# Shaping a nanobody against MJ1316

The target is UPF0248 protein MJ1316 from Methanocaldococcus jannaschii: MGIFMLKEILNKIFWHPDYKREDFEVVILHRGAEENKKAISLDDVELKGNYLIYFDTYIPLHRILEIRNKKTGEILYKKK

The starting binder is a 119-residue nanobody: QVQLQESGGGLVQAGGSLRLSCAASERLSDDYGSGWYRQAPGKEREFVATIADNGMTFYADSVKGRFTISRDNAKNTVYLQMNSLKPEDTAVYYCAARRSSRSSRYLYWGQGTQVTVSS

The predicted pose of the binder on its target:
Amino acid sequence: MGIFMLKEILNKIFWHPDYKREDFEVVILHRGAEENKKAISLDDVELKGNYLIYFDTYIPLHRILEIRNKKTGEILYKKK
Amino acid sequence: QVQLQESGGGLVQAGGSLRLSCAASERLSDDYGSGWYRQAPGKEREFVATIADNGMTFYADSVKGRFTISRDNAKNTVYLQMNSLKPEDTAVYYCAARRSSRSSRYLYWGQGTQVTVSS
């Protein structure tokens, strides 16, 4: 059920007009980065199927560790 | 390039129901979501409902529980079932389609269909 909640949160951010993508970021597993994590603004990605598209890279949604609101610090999703 | 055409508007008494349809002139890709917006005279166009490219739905608070957006992918048609209608729902209803890309800009708009709810 974690992936369902993740997809629900992402789709709300992308499709509900009360949400602005530039206010949010995702933290993903990223080999070679500090603690193997990288933060990516949702303004820099497309949501397509079960992937985030970041430039030429397809990032499977299951690699997302957190979704955070950059303005408020609220954590909307955190992978256990 | 894509044309959207609404239908199903009309005059209905308060408490009644209407079903709006939005037919697309050609296949929308998997990259498009769709939505319904409305505009009453003298007011700004406001969000009513959206259905994402993957089928998830979102609603304005004012219509939750009364309106249902749905889609028939085979017919390239989006529906808005409006139940328990109120005079406040009186407006021109517009269908729109947008990409699920990095932009939230709607690319295509229909011409609108009038819904009038009398008391």

Residues are numbered sequentially along each chain, not by an antibody scheme. The site centers on target Trp15, a helix residue met by the binder's CDR2 and CDR3 loops. CDR2 also covers target Lys7, Glu8, Asn11 and Lys12, while CDR3 reaches a charged patch formed by target Arg21, Asp43, Asp44 and Glu46.

All structures and binding changes here come from computer modelling rather than measurement. Each step makes one mutation in the baseline, the best binder so far.

## 1. Ser103Gly

Should Ser103Gly be avoided?

Result: Probably; predicted binding appears to drop. Binder Ser103, in CDR3, only grazes target Arg21, yet the glycine variant has no reliable predicted pose. Glycine may make the loop too flexible. Serine stays.

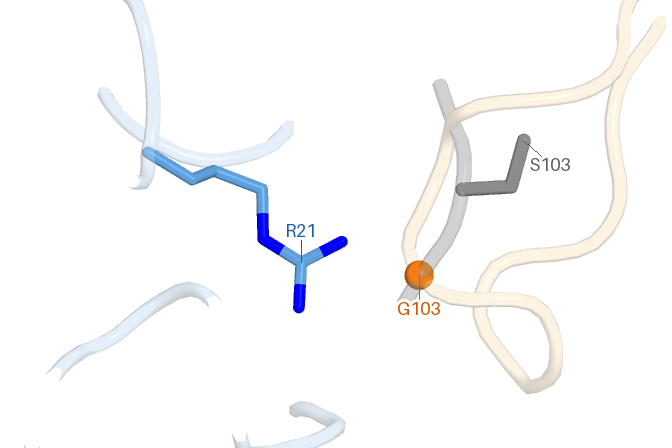
Ser103Gly near target Arg21, with the old side chain in gray, the new in orange and target residues in blue. Only one of the repeated predictions is pictured each time, with dashes for its possible hydrogen bonds; only those that persist from model to model count as bonds in the text.

## 2. Ser101Arg

Does the Ser101Arg variant bind less or more avidly than the baseline?

Result: Less avidly, by prediction. Binder Ser101 rests against target Glu46 and hydrogen-bonds through its backbone to target Arg21. The variant cannot be placed with confidence, so crowding or repulsion near that target arginine is only a possible cause. The mutation is dropped.

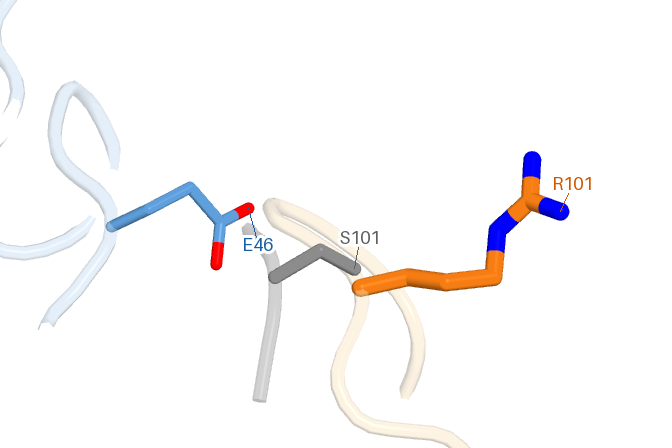
Ser101Arg with target Glu46.

## 3. Ser100Pro

Is the Ser100Pro variant worse at binding than the baseline?

Result: No, it is predicted to be equivalent. Proline keeps this CDR3 position against target Trp15 but loses serine's hydrogen bond to the backbone of target Leu47. That bond seems dispensable here. The baseline is unchanged.

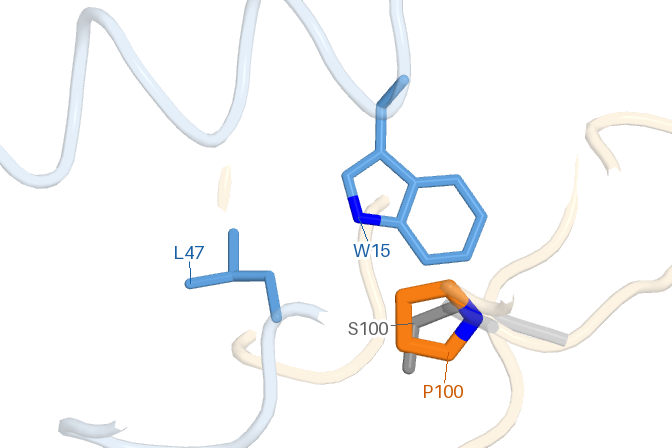
Ser100Pro with target Trp15 and Leu47.

## 4. Asp53Phe

Is Asp53Phe worth making?

Result: Probably not; binding is predicted to fall. Binder Asp53, in CDR2, lies against target Trp15, and no dependable pose emerges with phenylalanine. Aromatic rings often pair well, but this one may be too bulky for the space. It is not kept.

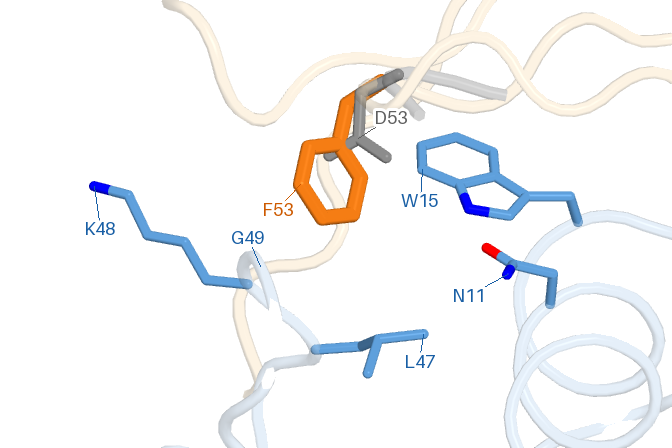
Asp53Phe with target Asn11, Trp15, Leu47 and Lys48.

## 5. Ser104Glu

Is Ser104Glu predicted to strengthen or weaken binding?

Result: Neither; predicted binding stays about the same. Binder Ser104 has no consistent target contact. Glutamate brushes target Pro17 and Tyr19, while binder Ser101 loses its backbone hydrogen bond to target Arg21. The added charge finds no partner, and the baseline stands.

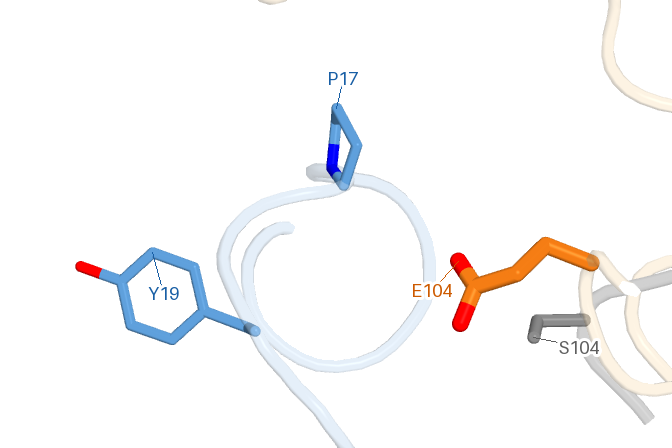
Ser104Glu with target Pro17 and Tyr19.

## 6. Gly33Trp

What does Gly33Trp do to binding?

Result: It impairs modelled binding. Binder Gly33, in CDR1, lightly touches target Trp15, and the variant has no trustworthy placement. The largest side chain may simply not fit where there was none. Glycine stays.

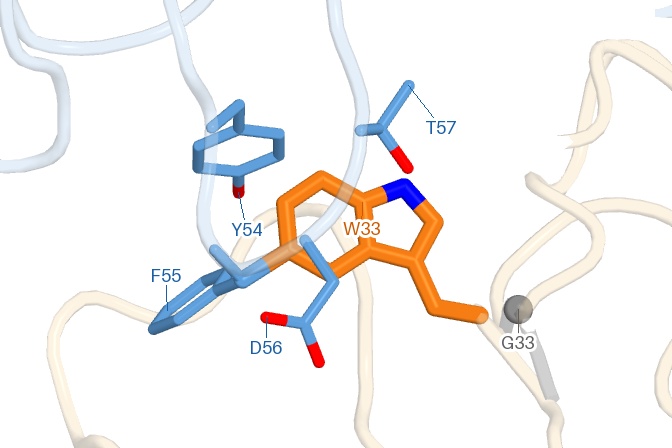
Gly33Trp with target Tyr54, Phe55, Asp56 and Thr57, the old binder overlaid on the new pose.

## 7. Gly33Thr

Should Gly33Thr be avoided?

Result: Yes, predicted binding drops. Glycine's light contact with target Trp15 again gives way to an uncertain pose. Since even threonine is disfavored, the position may have almost no room, or may need glycine's backbone freedom. The baseline holds.

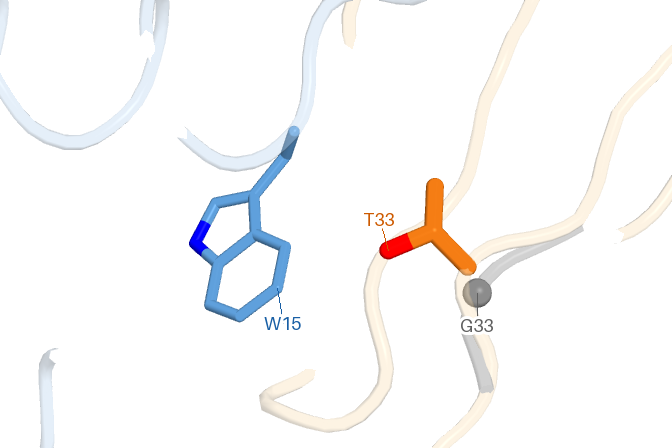
Gly33Thr with target Trp15, the old binder overlaid on the new pose.

## 8. Asp53Pro

Does the Asp53Pro variant bind less or more avidly than the baseline?

Result: More avidly, the model predicts, and it becomes the baseline. Both residues pack against target Trp15, so the contacts alone do not explain the gain. Proline may steady CDR2 and offer the target's ring an uncharged surface without phenylalanine's bulk.

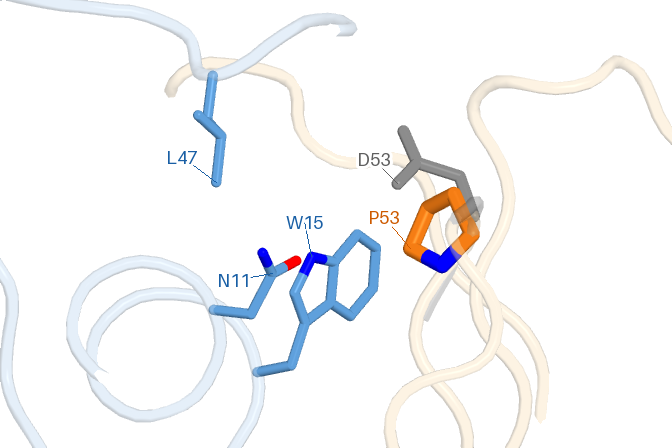
Asp53Pro with target Asn11, Trp15 and Leu47.

## 9. Arg98Ser

Is the Arg98Ser variant worse at binding than the baseline?

Result: Yes, it is predicted to be worse. Binder Arg98, in CDR3, lies against target Trp15 and hydrogen-bonds to the backbone of target Phe14. Serine scarcely reaches the tryptophan, and binder Ser100 and Ser101 also lose contacts. New bonds from binder Arg102 to target Ile13 and Phe14 apparently fail to compensate. Arginine stays.

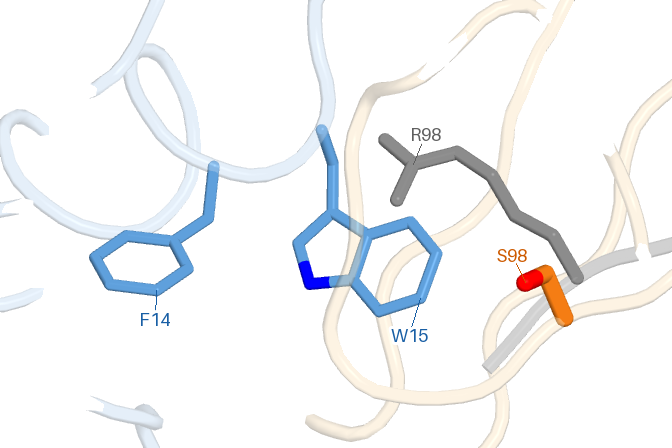
Arg98Ser with target Phe14 and Trp15.

## 10. Ser100Val

Is Ser100Val worth making?

Result: Probably not; computed binding falls. Valine packs against target Trp15 and Glu46 but lacks the hydroxyl that bonds to target Leu47. Binder Arg102 also shifts its backbone hydrogen bond from target Arg21 to Glu46, suggesting that the branched side chain rearranges CDR3. Serine is retained.

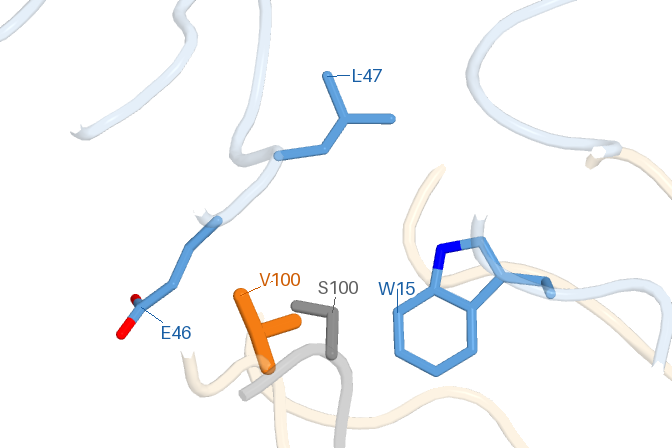
Ser100Val with target Trp15, Glu46 and Leu47.

## 11. Arg98Leu

Is Arg98Leu predicted to strengthen or weaken binding?

Result: Neither; predicted binding is about level, so the baseline stays. Leucine loses the hydrogen bond to target Phe14, and other contacts reshuffle, but it still packs against target Trp15. Compared with serine, this suggests that covering the tryptophan matters more here than charge or hydrogen bonding.

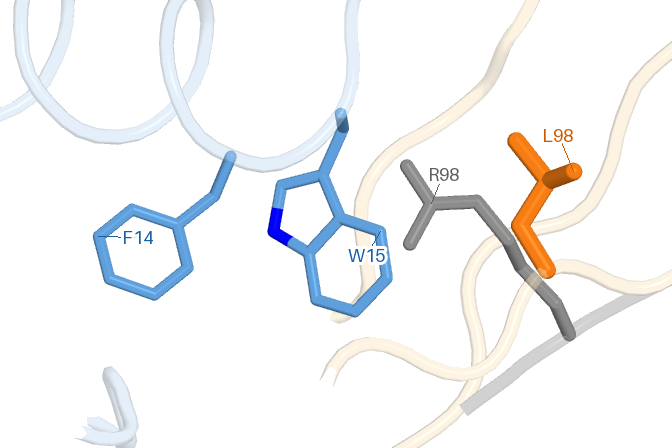
Arg98Leu with target Phe14 and Trp15.

## 12. Arg102Glu

What does Arg102Glu do to binding?

Result: It leaves predicted binding essentially unchanged. In this baseline, binder Arg102 bonds to target Arg21 only through its backbone, which may explain why reversing its charge matters little. Glutamate just brushes that residue. Binder Ser100 and Ser101 lose hydrogen bonds, while the latter gains packing against target Glu46. The mutation is not kept.

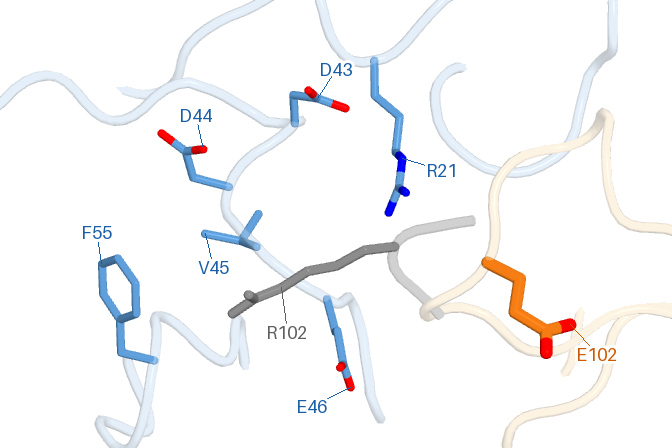
Arg102Glu with target Arg21, Asp43, Asp44 and Glu46.

## 13. Ser100Pro

Should Ser100Pro be avoided on the baseline carrying Pro53?

Result: Yes, predicted binding drops, so serine stays. Proline packs against target Phe14 and Trp15 and makes a backbone hydrogen bond to target Arg21, while binder Arg102 gains a salt bridge to target Asp44. However, the bond to target Leu47 disappears and binder Met56 leaves target Lys7. The contacts give no clear cause, but the contrast with step 3 suggests that a mutation's effect depends on its background.

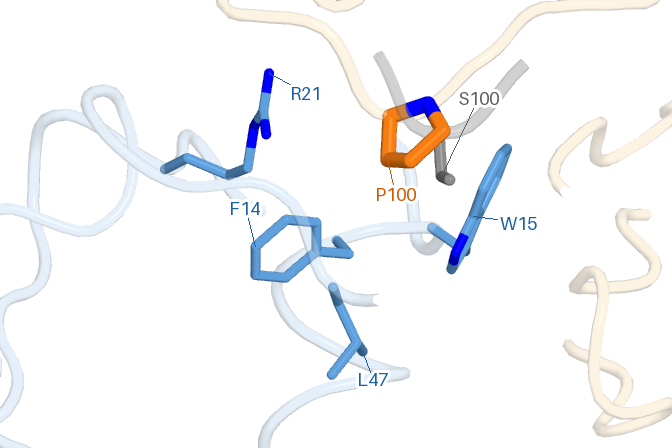
Ser100Pro with target Phe14, Trp15, Arg21 and Leu47.

## 14. Asn54Ser

Does the Asn54Ser variant bind less or more avidly than the baseline?

Result: More avidly, by prediction, and the mutation is carried forward. Binder Asn54, in CDR2, only skims target Asn11, whereas serine hydrogen-bonds to it. The shorter side chain may sit at a better distance from the target's amide. The gain comes despite CDR3 losing hydrogen bonds to target Arg21 and Leu47.

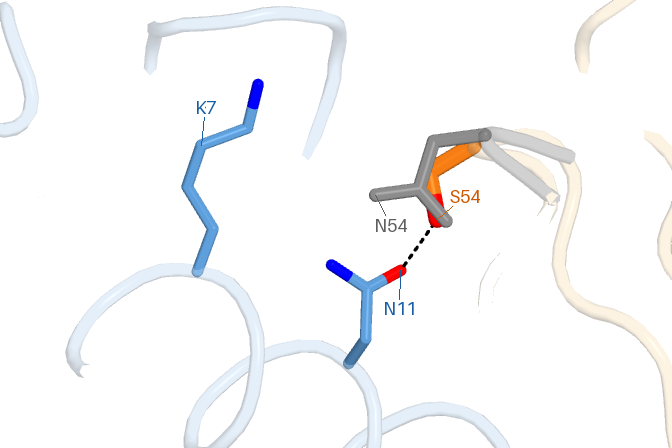
Asn54Ser with target Lys7 and Asn11.

## 15. Gly33Ile

Is the Gly33Ile variant worse at binding than the baseline?

Result: Yes, it is predicted to be far worse. Glycine sits just within reach of target Trp15, and isoleucine leaves no credible pose. Aromatic, polar and aliphatic replacements all lose, which points to space or backbone shape rather than polarity. Glycine remains.

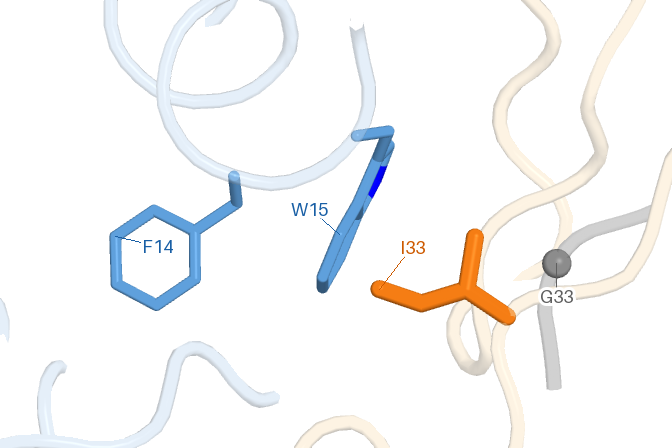
Gly33Ile with target Phe14 and Trp15.

## 16. Met56Trp

Is Met56Trp worth making?

Result: Probably, yes. A gain in binding is predicted, and the mutation joins the baseline. Both side chains at this CDR2 position lie against target Phe4, Lys7, Glu8 and Asn11. With the partners unchanged, a plausible explanation is that the broad, rigid ring covers this helix face more fully than flexible methionine.

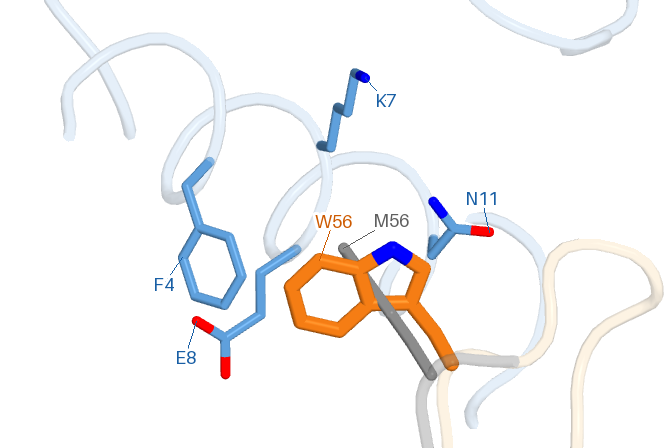
Met56Trp with target Phe4, Lys7, Glu8 and Asn11.

## 17. Thr50Tyr

Is Thr50Tyr predicted to strengthen or weaken binding?

Result: It is predicted to weaken it greatly, so threonine stays. Binder Thr50, in CDR2, now hardly meets target Trp15, whereas tyrosine packs against target Trp15 and Pro17. Binder Tyr37 and Ser101 also gain contacts, but binder Ser100 leaves the tryptophan. The ring may wedge the interface out of shape, though the contacts do not explain so large a loss.

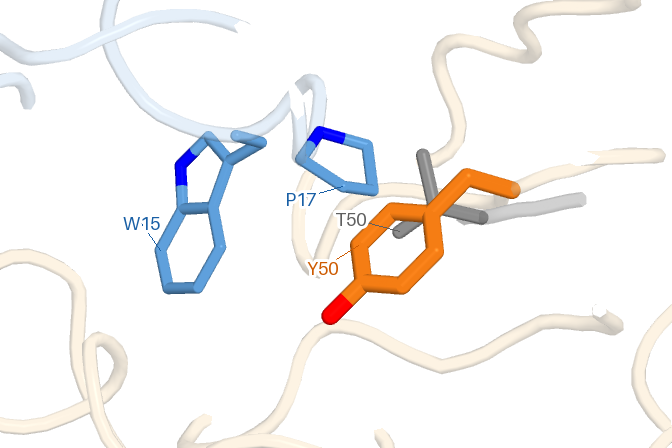
Thr50Tyr with target Trp15 and Pro17.

## Which design comes out best?

The best design combines Asp53Pro, Asn54Ser and Met56Trp: QVQLQESGGGLVQAGGSLRLSCAASERLSDDYGSGWYRQAPGKEREFVATIAPSGWTFYADSVKGRFTISRDNAKNTVYLQMNSLKPEDTAVYYCAARRSSRSSRYLYWGQGTQVTVSS

Its predicted binding is far better than the starting binder's, and the modelled interface is moderately confident.

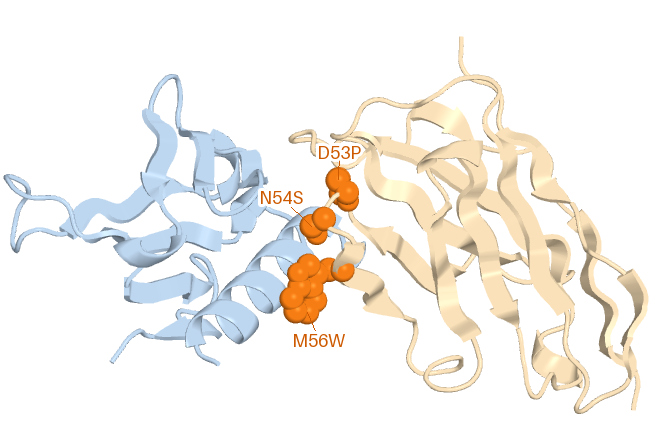
The final complex, with the target in pale blue, the binder in pale orange and the changed side chains as orange spheres.

## What does this target want from a binder?

The predictions favor a close fit around target Trp15, supplied by binder Ala52, Pro53, Arg98 and Ser100. Compact proline suits position 53, while position 98 seems to need enough length to reach the ring, as arginine and leucine have. Binder Phe47 and Phe58 extend the interface over target His16 and its neighbors, though neither is varied here.

All the predicted gains arise in CDR2. Beside the proline, the model prefers a small hydrogen-bonding side chain at binder position 54, facing target Asn11, and a broad aromatic at 56, against the target helix. In CDR3, it favors keeping serine at 100, 101 and probably 103, while glutamate at 102 or 104 brings nothing.

The predictions argue against replacing binder Gly33, shortening position 98 to serine, or putting aromatic rings at 50 or 53. Extra bulk appears welcome near target Phe4, but not in the space around target Trp15.